Student: The target is a bacterial DUF3168 domain-containing protein: MAALTQALYDRLAGDTELRTMLGTYKGQPAIFTAPPPGDAGEAAYPMIVTLGAVSDTPDDTKTSRGREVQRDITCYTLADGSMSQVEAIAERVRQLLHRQPLAVDGYHVWLAEVNGPILAETDDTVYGLTLTVRLRMEEV

The starting minibinder is: SADERAALKARMLGELKRLQRRMMKIYGIIGRGEGVSPEERERLMARLDEMRAEYLALNAEYERRNA

Predicted starting complex, target first:
Amino acid sequence: MAALTQALYDRLAGDTELRTMLGTYKGQPAIFTAPPPGDAGEAAYPMIVTLGAVSDTPDDTKTSRGREVQRDITCYTLADGSMSQVEAIAERVRQLLHRQPLAVDGYHVWLAEVNGPILAETDDTVYGLTLTVRLRMEEV
Amino acid sequence: SADERAALKARMLGELKRLQRRMMKIYGIIGRGEGVSPEERERLMARLDEMRAEYLALNAEYERRNA
């Protein structure tokens, strides 16, 4: 599902409002498709990690090949006493994806729904909120 | 069997989530910066790079099994 990973990245990284909320890594918004490399520092916060593989099941019809896919998107900030920053980031991510079009190479996406946010498992060093994106799509 | 494949996928997903949680804890320590010596920072960065390699390999295998 590299095409879906790229599509999610492009949708989030292409949003100017979201980018103003995020840190940076090597000149790019801090949006990662796996937990970031070890040289990511304080400047990479706030960050988004878009890979938490959840499920991917066949969703075939009589005339088409389809998939139902769920992906986790977790937003993180350094703990500073308030969750307002991570909540604002998660809300913007939800707005960008929930029932919105998504361009995925080789597929027509006909459903994108976002559930959450829910608290991510963290400790007192970061705040985290996880959204789950459910997509139904068919091969073209 | 379908039950065995589902159980394996669930276990692999659980491992991915645990790795991510552990890595983000360490990133939080590094990101705050205070009280971390240059030597400890370097050790934590190296540990993160090892964990990230494990995460990427496991995620690639997980994605292959979902194909």

Where do they meet?

Tutor: Two binder helices cover the target's proline-rich stretch from Ala34 to Gly38, its strand residues Met47 and Tyr76, and neighboring loops. All structures and binding effects here are computed rather than measured. Mutated residues are always the binder's, and their contact partners the target's.

Student: Met24 rests against target Met47 and Tyr76, and Met45 against Gly38 and Asp39. Does the Met24→Val, Met45→Ile mutant bind worse than the start?

Tutor: No, it's predicted to bind better, and becomes the running best. Val24 touches Tyr76 and Val126, its backbone hydrogen-bonding to Tyr45, while Ile45 keeps Gly38. Either mutation could be responsible.

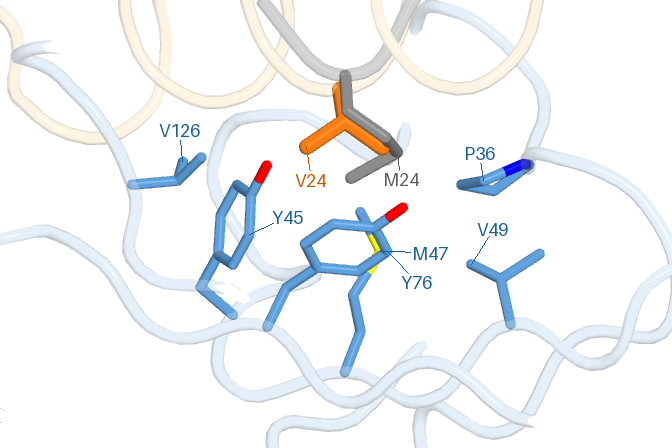
Met24→Val near target Tyr45, Tyr76 and Val126, with the old side chain gray, the new orange and target residues blue. Only one of the repeated predictions is pictured each time, with dashes for its possible hydrogen bonds; the description keeps to bonds found in a majority of the models.

Student: Gln20 touches target Pro35 and Val49 and hydrogen-bonds to Tyr76; Arg52 bonds to Pro35's backbone and lies against Pro36 and Pro37. With Gln20→Trp and Arg52→Glu, would binding remain the same?

Tutor: Yes, roughly, as modelled, so neither is kept. Trp20 retains those contacts and adds Pro36, Met47 and Leu51, while Glu52 only grazes the prolines. Gain and loss may cancel.

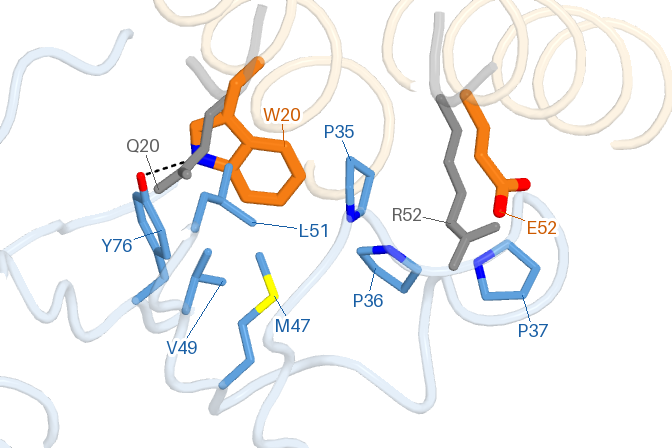
Gln20→Trp and Arg52→Glu near target Pro35, Pro36 and Tyr76.

Student: Suppose Arg52→Tyr comes with Glu63→Lys, where the glutamate skims target Ala53 and Val54. What happens?

Tutor: Predicted binding weakens. Tyr52 covers the prolines without the backbone hydrogen bond, a possible cause, and Lys63 has no lasting contact.

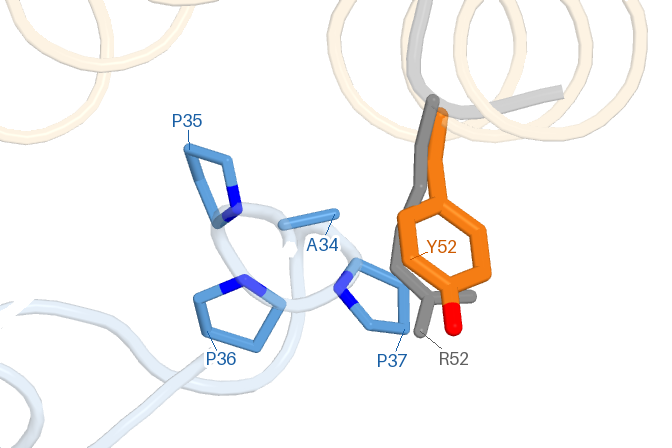
Arg52→Tyr near target Pro35, Pro36 and Pro37.

Student: Leu19 has no stable partner, and Gly28 hardly reaches target Tyr45. Is the Leu19→Ile, Gly28→Ala mutant worse?

Tutor: No, it's predicted to be better, and both carry forward. Ile19 stays off the target, while Ala28 meets Tyr45. Alanine may fill a gap and steady the helix, though its effect isn't isolated.

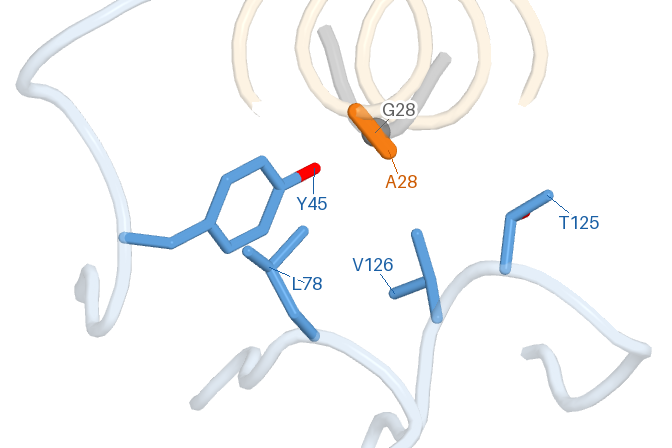
Gly28→Ala near target Tyr45 and Leu78.

Student: Leu13 sits against target Leu51 and Val54, and Ile30 against Gly41. Would Leu13→Glu with Ile30→Val leave binding unchanged?

Tutor: No, computed binding decreases. Both new side chains make only glancing contact, and glutamate's charge probably suits that nonpolar patch poorly.

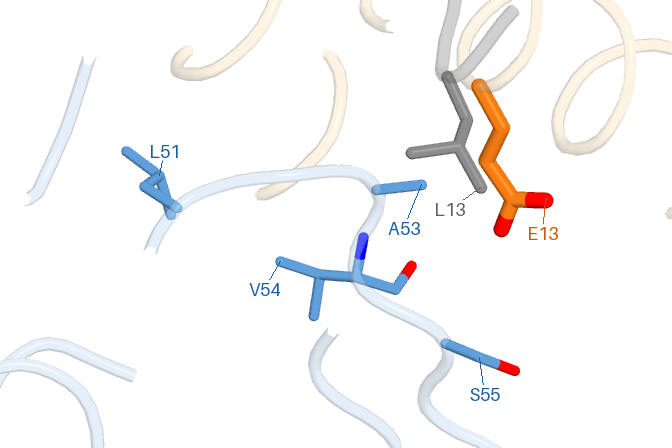
Leu13→Glu near target Leu51 and Val54.

Student: Ile45 touches target Gly38, and Tyr55 covers Ala34 and Pro35. What would Ile45→Gln with Tyr55→Phe do?

Tutor: Binding is expected to weaken greatly. Phe55 keeps its partners and adds Leu51. Gln45 hydrogen-bonds to Gly38's backbone, but binder Asp49 loses its bond there, perhaps a poor exchange.

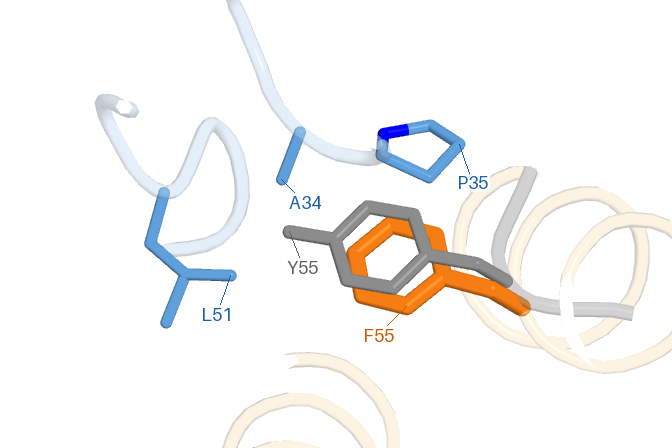
Tyr55→Phe near target Ala34, Pro35 and Leu51.

Student: Val24 contacts target Tyr45 and Tyr76, and Ile30 meets Gly41. Is the Val24→Met, Ile30→Val mutant worse?

Tutor: No, the predictions are comparable, and the running best stands. Met24 adds Pro35 and Met47, while Val30 loses Gly41, possibly offsetting that.

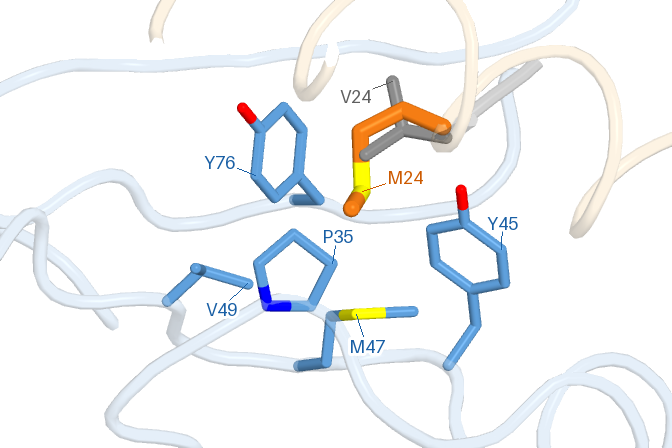
Val24→Met near target Pro35, Met47 and Tyr76.

Student: If Val24→Ile comes instead with Asn59→Gln, where the asparagine brushes target Gly52, does binding stay the same?

Tutor: Yes, approximately, in the prediction, so neither is kept. Ile24 adds Met47 and Val126, and Gln59 hydrogen-bonds to Thr33's backbone. The contacts don't explain the lack of gain.

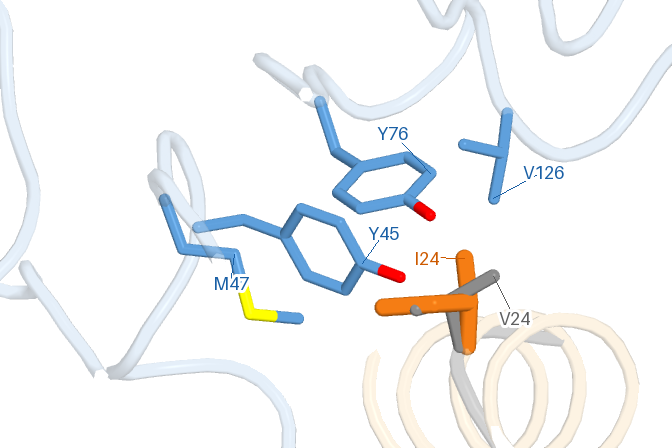
Val24→Ile near target Met47, Tyr76 and Val126.

Student: Suppose Arg52→Ile, at the target prolines, joins Glu63→Ile, at the fringe by Ala53. What follows?

Tutor: Predicted binding is far weaker. No reliable arrangement of the complex emerges, so blaming the loss of arginine's hydrogen bond is conjecture.

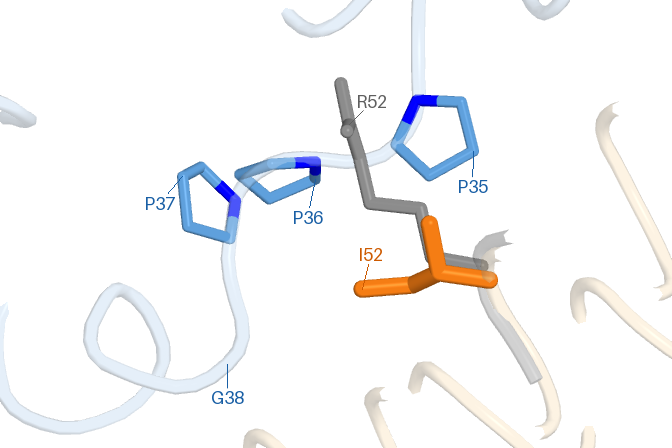
Arg52→Ile near target Pro35, Pro36 and Pro37.

Student: Tyr27 nestles among target Pro35, Pro36, Gly41, Tyr45 and Met47, hydrogen-bonding to Pro36's backbone; Ile30 shares Gly41. Is the Tyr27→Ser, Ile30→Met mutant worse?

Tutor: Yes, far worse, as modelled. Ser27 scarcely reaches Tyr45, and Met30 only skims Gly38. Removing the ring probably hollows out the interface.

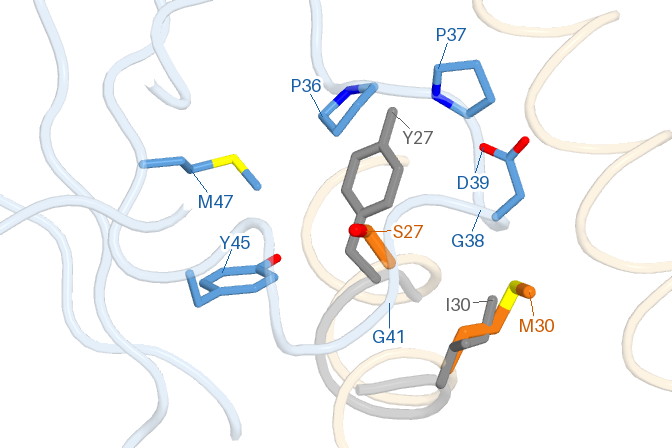
Tyr27→Ser and Ile30→Met near target Pro36, Gly41 and Tyr45.

Student: Leu13 contacts target Leu51 and Val54, and Ile45 contacts Gly38. Would binding hold steady with Leu13→Arg and Ile45→Leu?

Tutor: No, it's predicted to fall sharply. Leu45 keeps Gly38; Arg13 keeps Val54 and forms a salt bridge with Asp72, but loses Leu51. Charge may again be unwelcome here, even when paired.

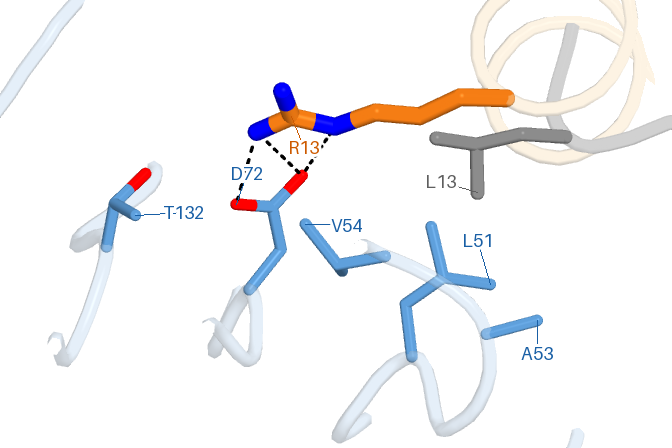
Leu13→Arg near target Leu51, Val54 and Asp72.

Student: Val24 touches target Tyr45 and Tyr76, while Gly31 grazes Gly41 and Glu42. What happens with Val24→Met plus Gly31→Ala?

Tutor: Predicted binding improves, making this the running best. Met24 adds Pro35 and Met47, and Ala31 reaches Leu78. Methionine brings no net gain alongside Ile30→Val, so alanine may be helping, or retaining binder Ile30 may matter.

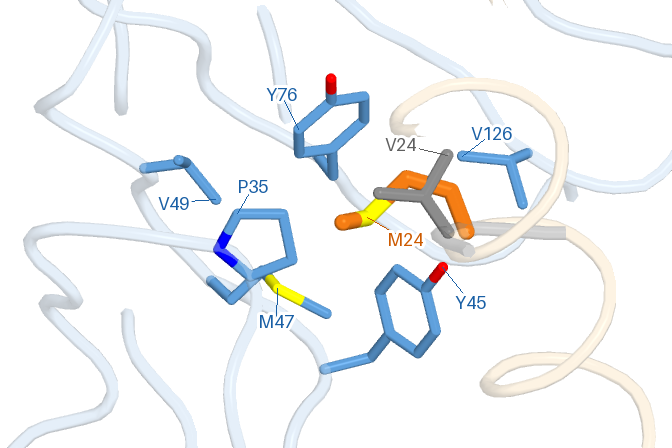
Val24→Met near target Pro35, Met47 and Tyr76.

Student: Met24 now has those partners, and Arg52 still holds the target prolines. Is the Met24→Leu, Arg52→Met mutant worse?

Tutor: Yes, it's predicted to be much worse, with no trustworthy structure to interpret. Losing arginine is a suspect, although the mutant pairing Glu52 with Trp20 tolerates that.

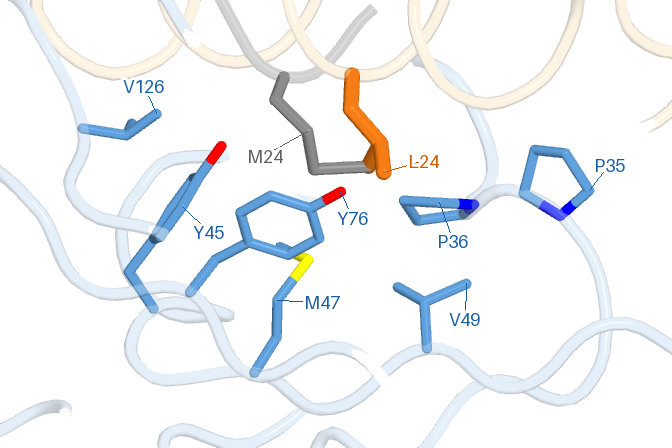
Met24→Leu near target Pro35, Met47 and Tyr76.

Student: Ala28 touches target Tyr45, and Glu63 brushes Leu51. Would Ala28→Met with Glu63→Met leave binding as it is?

Tutor: No, computed binding drops steeply. Met28 meets Tyr76, Thr122 and Val126 instead, and Met63 reaches Met1 and Ala2. Binder Gln20 and Met24 lose their hydrogen bonds to the target, suggesting that bulk at position 28 disturbs the fit.

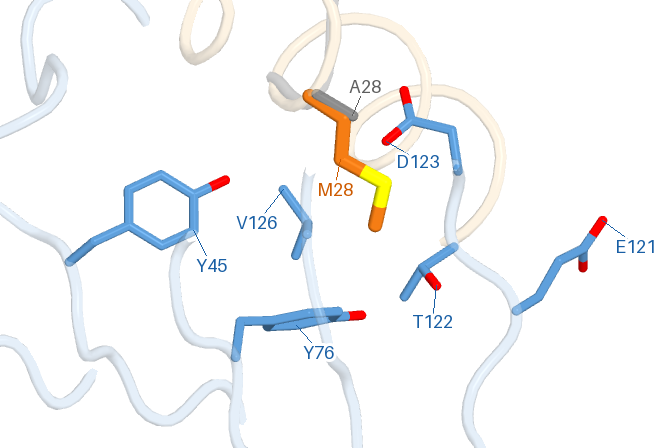
Ala28→Met near target Tyr45, Tyr76 and Val126, with the old binder laid onto the new pose.

Student: Tyr55 covers target Ala34 and Pro35 and bonds to Leu51's backbone; Asn66 skims Val54 and Asp56. Suppose Tyr55→Trp and Asn66→Arg are introduced?

Tutor: Little change is predicted, and neither is kept. Trp55 touches the same residues without the hydrogen bond, and Arg66 rests on Asp56. Binder Met24 and Tyr27 lose target Pro35, perhaps cancelling any gain.

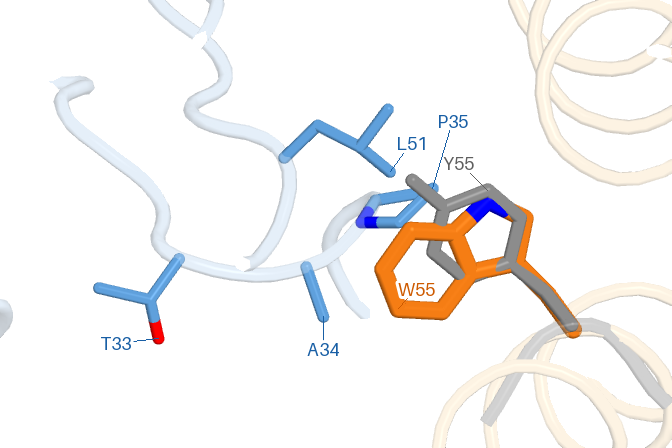
Tyr55→Trp near target Ala34, Pro35 and Leu51.

Student: Arg41 forms a salt bridge with target Glu42, and Asn59 now touches Leu51. Is the Arg41→Lys, Asn59→Gln mutant worse?

Tutor: No, modelled binding is comparable, so the running best stays. Lys41 preserves the bridge, and Gln59 trades Leu51 for a bond to Thr33's backbone. Both changes are conservative, which probably explains it.

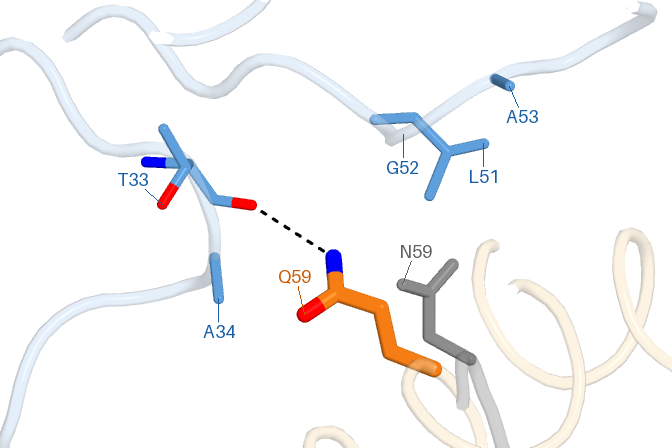
Asn59→Gln near target Thr33 and Leu51.

Student: Which design is best overall?

Tutor: The one carrying Leu19→Ile, Gly28→Ala, Gly31→Ala and Met45→Ile, with Met24 restored. Its interface is confidently modelled, and its predicted binding is far better than the start's. Its sequence is: SADERAALKARMLGELKRIQRRMMKIYAIIARGEGVSPEERERLIARLDEMRAEYLALNAEYERRNA

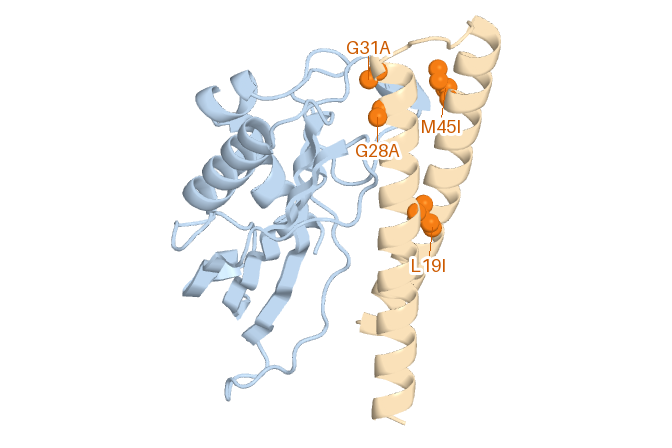
The final complex, with the target pale blue, the binder pale orange and side chains differing from the start as orange spheres.

Student: What does this target want from a binder?

Tutor: The predictions favor covering the target's prolines and hydrogen-bonding to its loop backbones, as binder Tyr27, Arg52 and Tyr55 do. Binder Gln20 and Asp49 add polar links to target Tyr76 and Gly38. Nonpolar side chains suit binder positions 13, 24 and 45, and small alanines suit 28 and 31.

Because the mutations come in pairs, individual preferences remain inferences. Still, the predictions argue against charge at binder position 13, a small residue at 27, bulk at 28, and replacing Arg52 without compensating contacts elsewhere.